# Fitting a helical minibinder to a sugar ABC transporter permease

Our target was a sugar ABC transporter permease from Nostocales, or possibly one domain of it. Its binding site spread across strands, loops and the edge of a helix, mixing nonpolar side chains with charged ones.

The target sequence: MTTPSTVEVTISLFDPDLDEQELQEKVQNLLPQIREVDGVEEASLVEVQAAPEYAKGDGFVVGTVKAVIVAGSKALFDFLKERLSGKPIELTVKAPDGRELRIKAENEEKFTFAFEKAQEFLNTPR

The starting binder, 74 residues long: ESEEEIEERLEEYELALRIIGDKIQLIIDYMLEYAENGEEISEEKLERRRNNIRFYKEEYRDISEGFLEFLASQ

Predicted starting complex, target first:
């Protein structure tokens, strides 16, 4: 009996010159591509319940996607590097043991560093 | 709701508010860079950034109120 471990990755795009609709459109276009990446079991926009309950579209964390990936998979990070390198992003990685790593990356060098740290983080608690 | 479900909801709210706060801070940092460098910024871009800060402040408040309602329901 095997139960594969999974990792939660939250990806948030930052752009001070895009309004909330433009930024949300970018992540909505990205979402189906993320779902096709090897090792991604599910992905969705991030929403928490806000007040008031009846406000349309309210409660979304704009520009943010949460993905659940198979532990050890690096395909999502390669995809993000290819598509989002050079843009300000924030990654939050939650390991199966509950540890959390948060990394901000605003250029290709920092994104490569973030990718390496995320992989090291995920591989350490063996 | 179990204690685990409550903690997961708390973590979700915390992450959401942190991300929104980071967006606000990013816009502020960019505006400070323009001021320090003496660079000109168009009225259109300035208004867009002002509107974005207003939106994120409202989003932060609405989610914070949802968080407080969640806590009160426990």
């Amino acid at each position: 009996m095997t139960t594969p471990s999974t990792v939660e990755v939250t990806i948030s795009l930052f752009d001070p010159d895009l309004d909330e609709q433009e930024l949300q459109e970018k992540v909505q276009n990205l979402l189906p591509q993320i779902r096709e990446v090897d090792g991604v079991e599910e992905a969705s926009l991030v929403e928490v319940q806000a007040a008031p309950e009846y406000a349309k579209g309210d409660g979304f964390v704009v520009g943010t996607v949460k993905a659940v990936i198979v532990a050890g998979s690096k395909a999502l990070f390669d995809f993000l590097k290819e598509r989002l390198s050079g843009k300000p992003i924030e990654l939050t990685v939650k390991a199966p043991d509950g540890r959390e790593l948060r990394i901000k990356a605003e250029n290709e060098e920092k994104f490569t560093f973030a990718f390496e740290k995320a992989q090291e983080f995920l591989n350490t608690p063996r | 709701e179990s204690e685990e479900e409550i903690e997961e909801r708390l973590e979700e709210y915390e992450l959401a508010l942190r991300i929104i706060g980071d967006k606000i801070q990013l816009i502020i940092d960019y505006m400070l860079e323009y001021a320090e460098n003496g660079e000109e910024i168009s009225e259109e871009k300035l208004e867009r950034r002002r509107n974005n800060i207003r939106f994120y402040k409202e989003e932060y408040r609405d989610i914070s109120e949802g968080f407080l309602e969640f806590l009160a329901s426990q």

Every structure and outcome here came from a model's prediction, and none from an experiment. Each variant was made from the best design so far, which I'll call the template.

## K23H

When K23H went into the binder, predicted affinity rose. In helix 1, the lysine had hydrogen-bonded to target S12 and the backbone of L13 and V62. Histidine kept only the contact with target F14, while binder I19 gained F14 and binder R18 formed a salt bridge with target E90. Perhaps removing a charge beside the aromatic ring outweighed the lost bonds. This became the template.

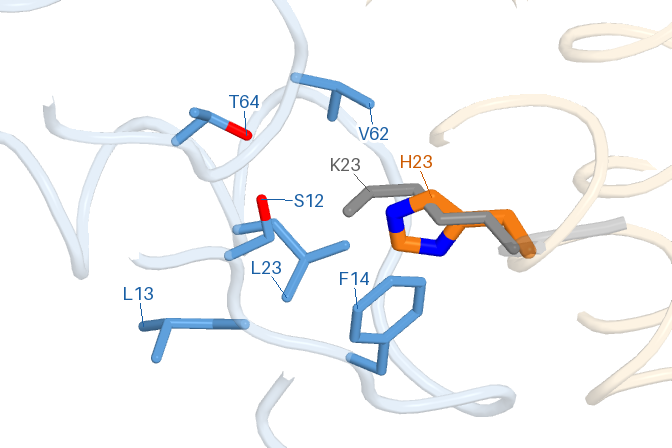
K23H near target S12, L13, F14 and V62, with the old side chain gray, the new one orange and target residues blue. The close-ups each come from a single predicted structure, whose polar contacts are dashed; only those that persist from model to model count as bonds in the text.

## E58R

In terms of predicted binding, E58R left the binder on par with the template. Neither side chain at this helix 2 position held a lasting target contact, so the template stayed.

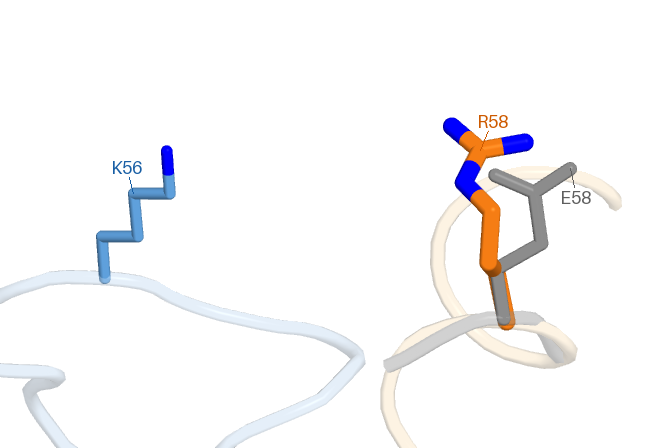
E58R with target K56.

## Y13H+R18E+E58Q+G66Y

The change was Y13H+R18E+E58Q+G66Y, and the modelled hold was looser. In helix 1, H13 only grazed target V48 and Q49, losing tyrosine's hydrogen bond to the Q49 backbone. Binder position 18 switched its salt bridge from target E90 to R102. Binder Q58 stayed free, and Y66 settled against target Q49 through A51, but the gains apparently fell short of the losses.

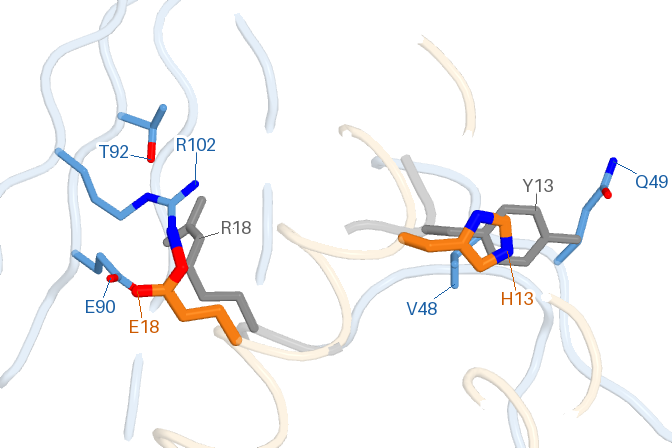
R18E and Y13H with target V48, Q49, E90 and R102.

## D22M+I27M+E65F+G66N

Note that D22M+I27M+E65F+G66N weakened predicted affinity. Binder M22 removed an acid from beside target E90, but M27 lost isoleucine's snug fit against target P16, and binder N52 lost its bond to that proline's backbone. The new F65 and N66 offered little contact. Loosening around the P16 loop may have been the cost.

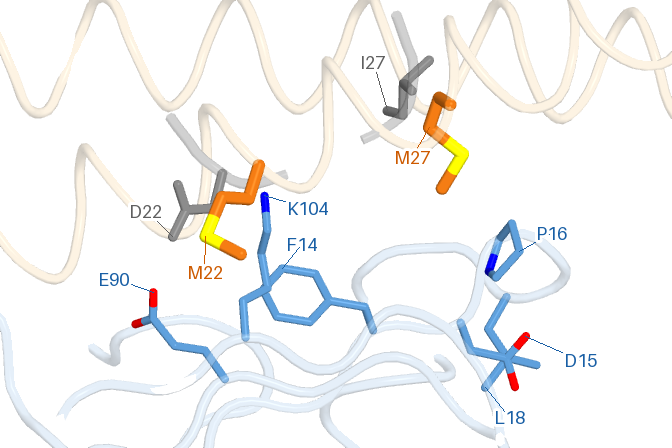
D22M and I27M with target F14, P16, E90 and K104.

## A16I+R18D+Y30M+R49K

Basically, A16I+R18D+Y30M+R49K pushed predicted binding sharply downward. Binder A16 had nestled against target V48 and V61. The bulkier isoleucine kept only V61, and binder Y13 also lost V48, suggesting crowding. Binder D18 paired with target R102 instead of E90, M30 added target D17, and K49 kept its D17 salt bridge but left P16. No single culprit was isolated.

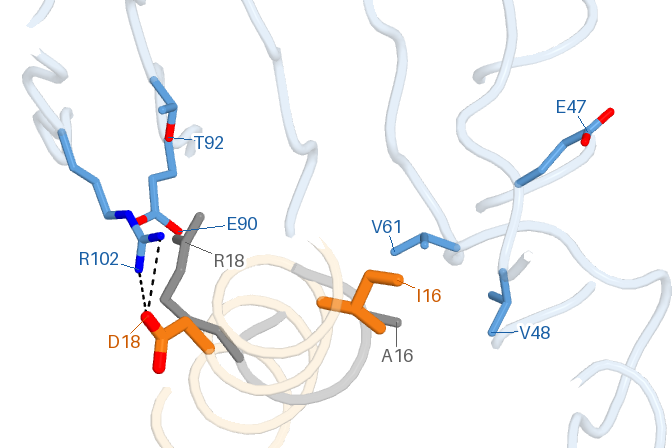
A16I and R18D with target V48, V61, E90 and R102.

## E12T+I19V+E43R+E59A

Modelling E12T+I19V+E43R+E59A suggested better binding. Binder T12 rested against target V48, and binder A59 against target K56, where both glutamates had only skimmed the surface. Binder V19 retained target F14 and V61, while R43 made no steady contact. Shedding poorly engaged acids may have suited this acidic target, though the credit belonged to the group. All four were carried forward.

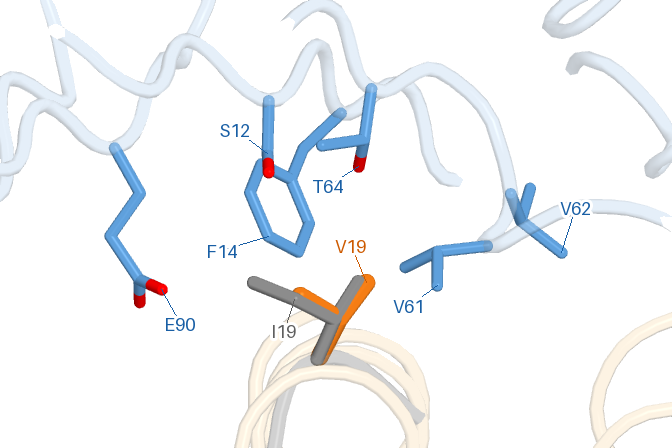
I19V with target F14 and V61.

## D62G

When D62G went into the binder, predicted affinity held. Glycine gave up contacts with target A55 and K56 but preserved the main-chain hydrogen bond between helix 2 and target A51, which needs no side chain. The template was unchanged.

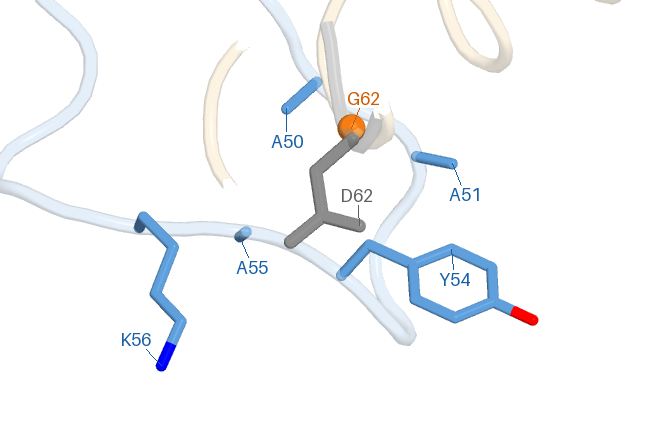
D62G with target A51, A55 and K56.

## E58W

For binding the target, E58W was predicted to match the template, and it was not kept. Binder E58 now leaned on target K56, whereas tryptophan found no steady partner, so that contact seemed dispensable.

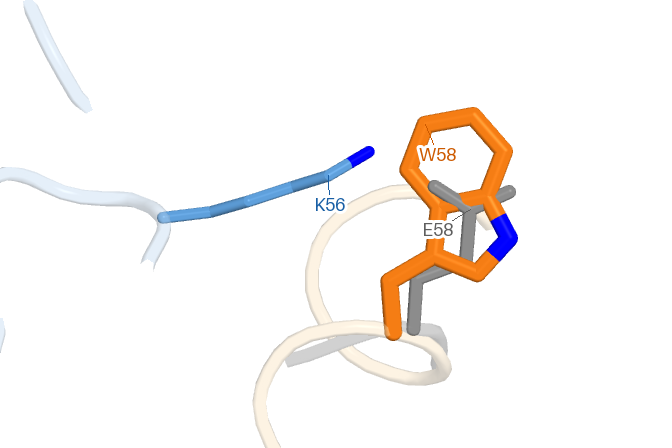
E58W with target K56.

## E11K+A16L+Y30F+E58R

Here the change was E11K+A16L+Y30F+E58R, and the computed grip was looser. Binder K11 replaced a salt bridge to target K94 with a meeting of like charges. Binder L16 kept target V48 and V61, but nearby Y13 lost V48 and its bond to the Q49 backbone, again hinting at crowding. Binder F30 and R58 let go of target P16 and K56, respectively.

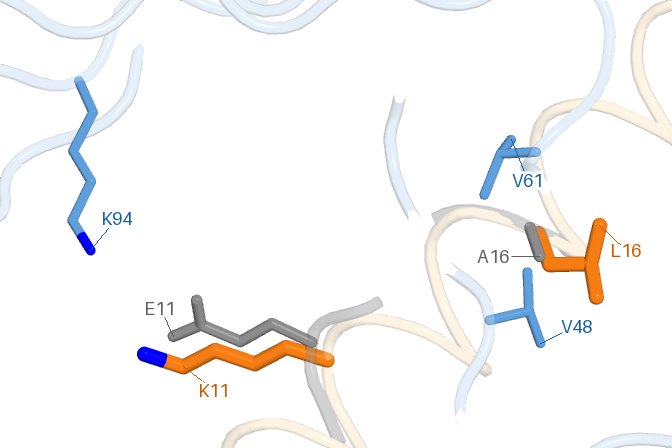
A16L and E11K with target V48, V61 and K94.

## Y13E+E14L+R18K+F55Y

As for Y13E+E14L+R18K+F55Y, it weakened predicted affinity. Binder K18 preserved arginine's contacts, L14 sat free, and Y55 added a hydrogen bond to the target G57 backbone. However, binder E13 scarcely reached target V48 and Q49, and binder D62 lost its bond to target A51. That end of the interface had plausibly slackened.

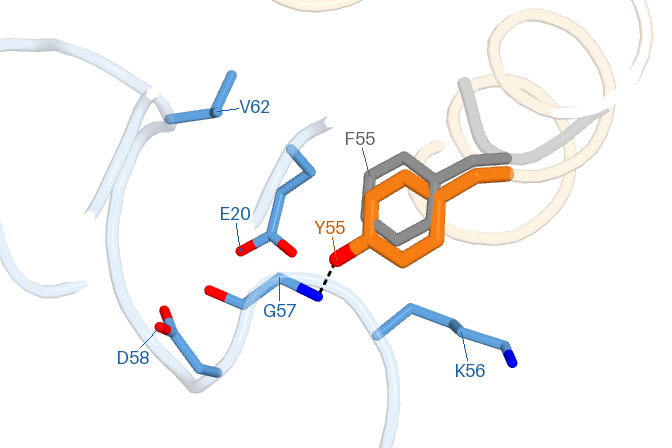
F55Y with target E20, K56 and G57.

## I20Y+Y30K+R49Y+E58R

In short, I20Y+Y30K+R49Y+E58R pushed predicted binding upward. Binder I20 had lacked a steady partner, but tyrosine lay against target V61 and V62 and hydrogen-bonded to the backbone of F60 and V62. In helix 2, Y49 traded a salt bridge with target D17 for close contact and a hydrogen bond. Binder K30 kept target P16, while R58 lost target K56. The tyrosines were the likeliest contributors, though neither was tested alone. This variant became the template.

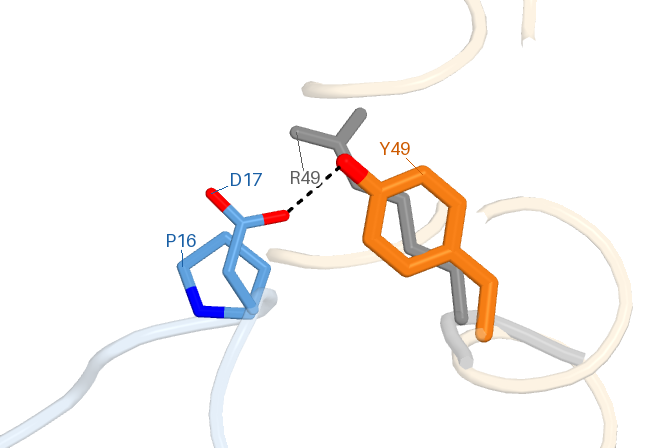
R49Y with target P16 and D17.

## E11L+D62P+I63Q+G66N

Modelling E11L+D62P+I63Q+G66N suggested much poorer binding. Binder L11 forfeited the salt bridge to target K94, and P62 the main-chain bond to target A51. Proline lacks an amide hydrogen and may also have distorted helix 2. Binder Q63 and N66 kept similar contacts, but binder A16 came away from target V48 and V61.

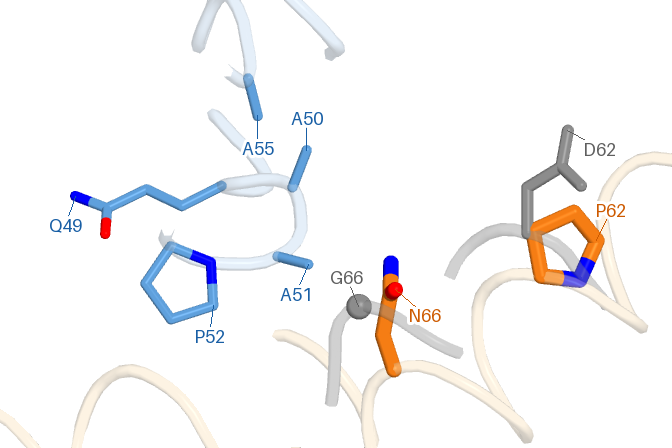
D62P and G66N with target Q49, A50 and A51.

## Y13H+H23M+F55K+D62F

With Y13H+H23M+F55K+D62F in the binder, expected affinity fell. Binder H13 lost target Q49, while K55 lost target V62 and only brushed E20. Binder M23 and F62 added contacts with target L23 and Y54, respectively, which apparently did not compensate.

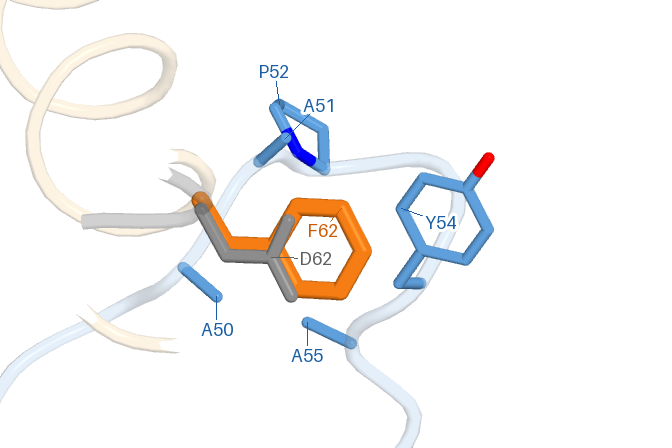
D62F with target A51 and Y54.

## Y13M+Y20F+K30F+N52K

In terms of predicted binding, Y13M+Y20F+K30F+N52K made the binder inferior to the template. Without a hydroxyl, binder F20 lost its hydrogen bonds to the target backbone, and M13 hardly reached target V48. Binder F30 retained target P16, while K52 exchanged a bond to the P16 backbone for a salt bridge with target E20. Losing the tyrosines was a plausible cause.

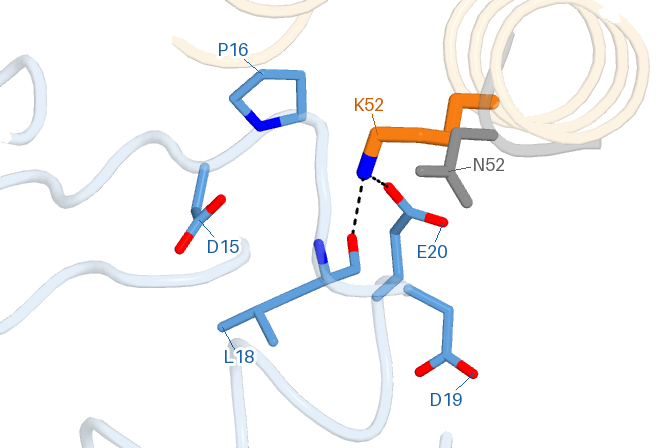
N52K with target P16, L18 and E20.

## E11D

The change was E11D, and the modelled hold was neither tighter nor looser. The shorter acid still paired with target K94, although it also sat near target E100. Charge seemed to matter more than length, and the template stayed.

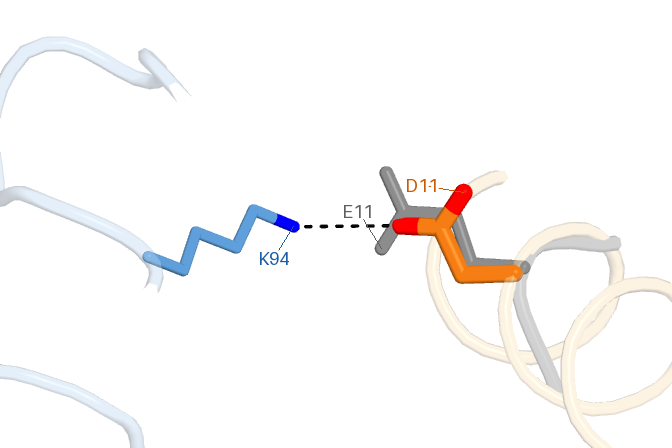
E11D with target K94.

## D22M

Note that D22M left predicted affinity as it was. Methionine lay against target F14, E90 and K104, removing both the repulsion from E90 and the salt bridge to K104. Those effects may have cancelled, which hinted that the earlier loss involving D22M arose from its companions. It was not kept.

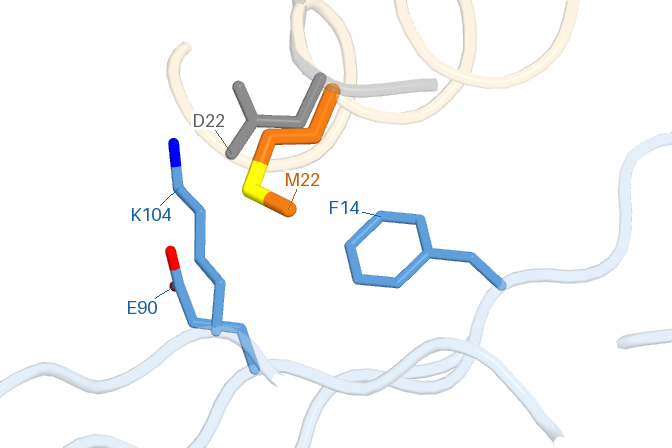
D22M with target F14, E90 and K104.

## E8Q+R18Q+L26W+F55H

Basically, E8Q+R18Q+L26W+F55H moved predicted binding nowhere. Binder Q18, W26 and H55 hydrogen-bonded to target R102, E90 and E20, respectively, while Q8 remained peripheral. Losing the salt bridge to target E90 and some nonpolar contacts may have offset those gains. The template stood.

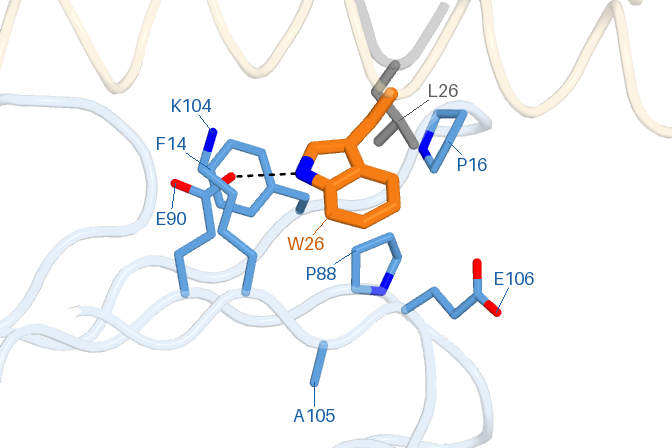
L26W with target F14, P88, E90 and E106.

## K23H+E12T+I19V+E43R+E59A+I20Y+Y30K+R49Y+E58R

Together, these substitutions gave the overall best design, predicted to bind far better than the start, with a confidently modelled interface.

Its sequence: ESEEEIEERLETYELALRVYGDHIQLIIDKMLEYAENGEEISREKLERYRNNIRFYKRAYRDISEGFLEFLASQ

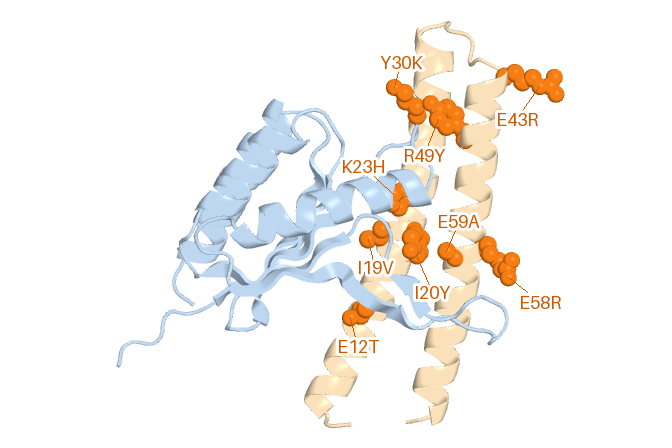
The whole final complex, with the target pale blue, the binder pale orange and side chains that differ from the start as orange spheres.

So what did this target want? Along helix 1, the predictions favored tyrosine at binder position 13 and a small residue at 16, both against target V48. Around target F14, they favored an aliphatic residue at 19 and histidine over lysine at 23, the only improvement traced to a single substitution. They also favored designs with tyrosine at 20, reaching the target backbone, and an acid at 11, facing target K94.

The favored binder held the target's P16 loop with I27, Y49 and N52, and met target A51 through the main chain at position 62. Binder positions 22 and 58 were tolerant.

The predictions argued against replacing binder Y13, enlarging A16, removing the acid at 11, or placing an acid at 18 or proline at 62. Each of those warnings came from combined substitutions, so each remained an inference.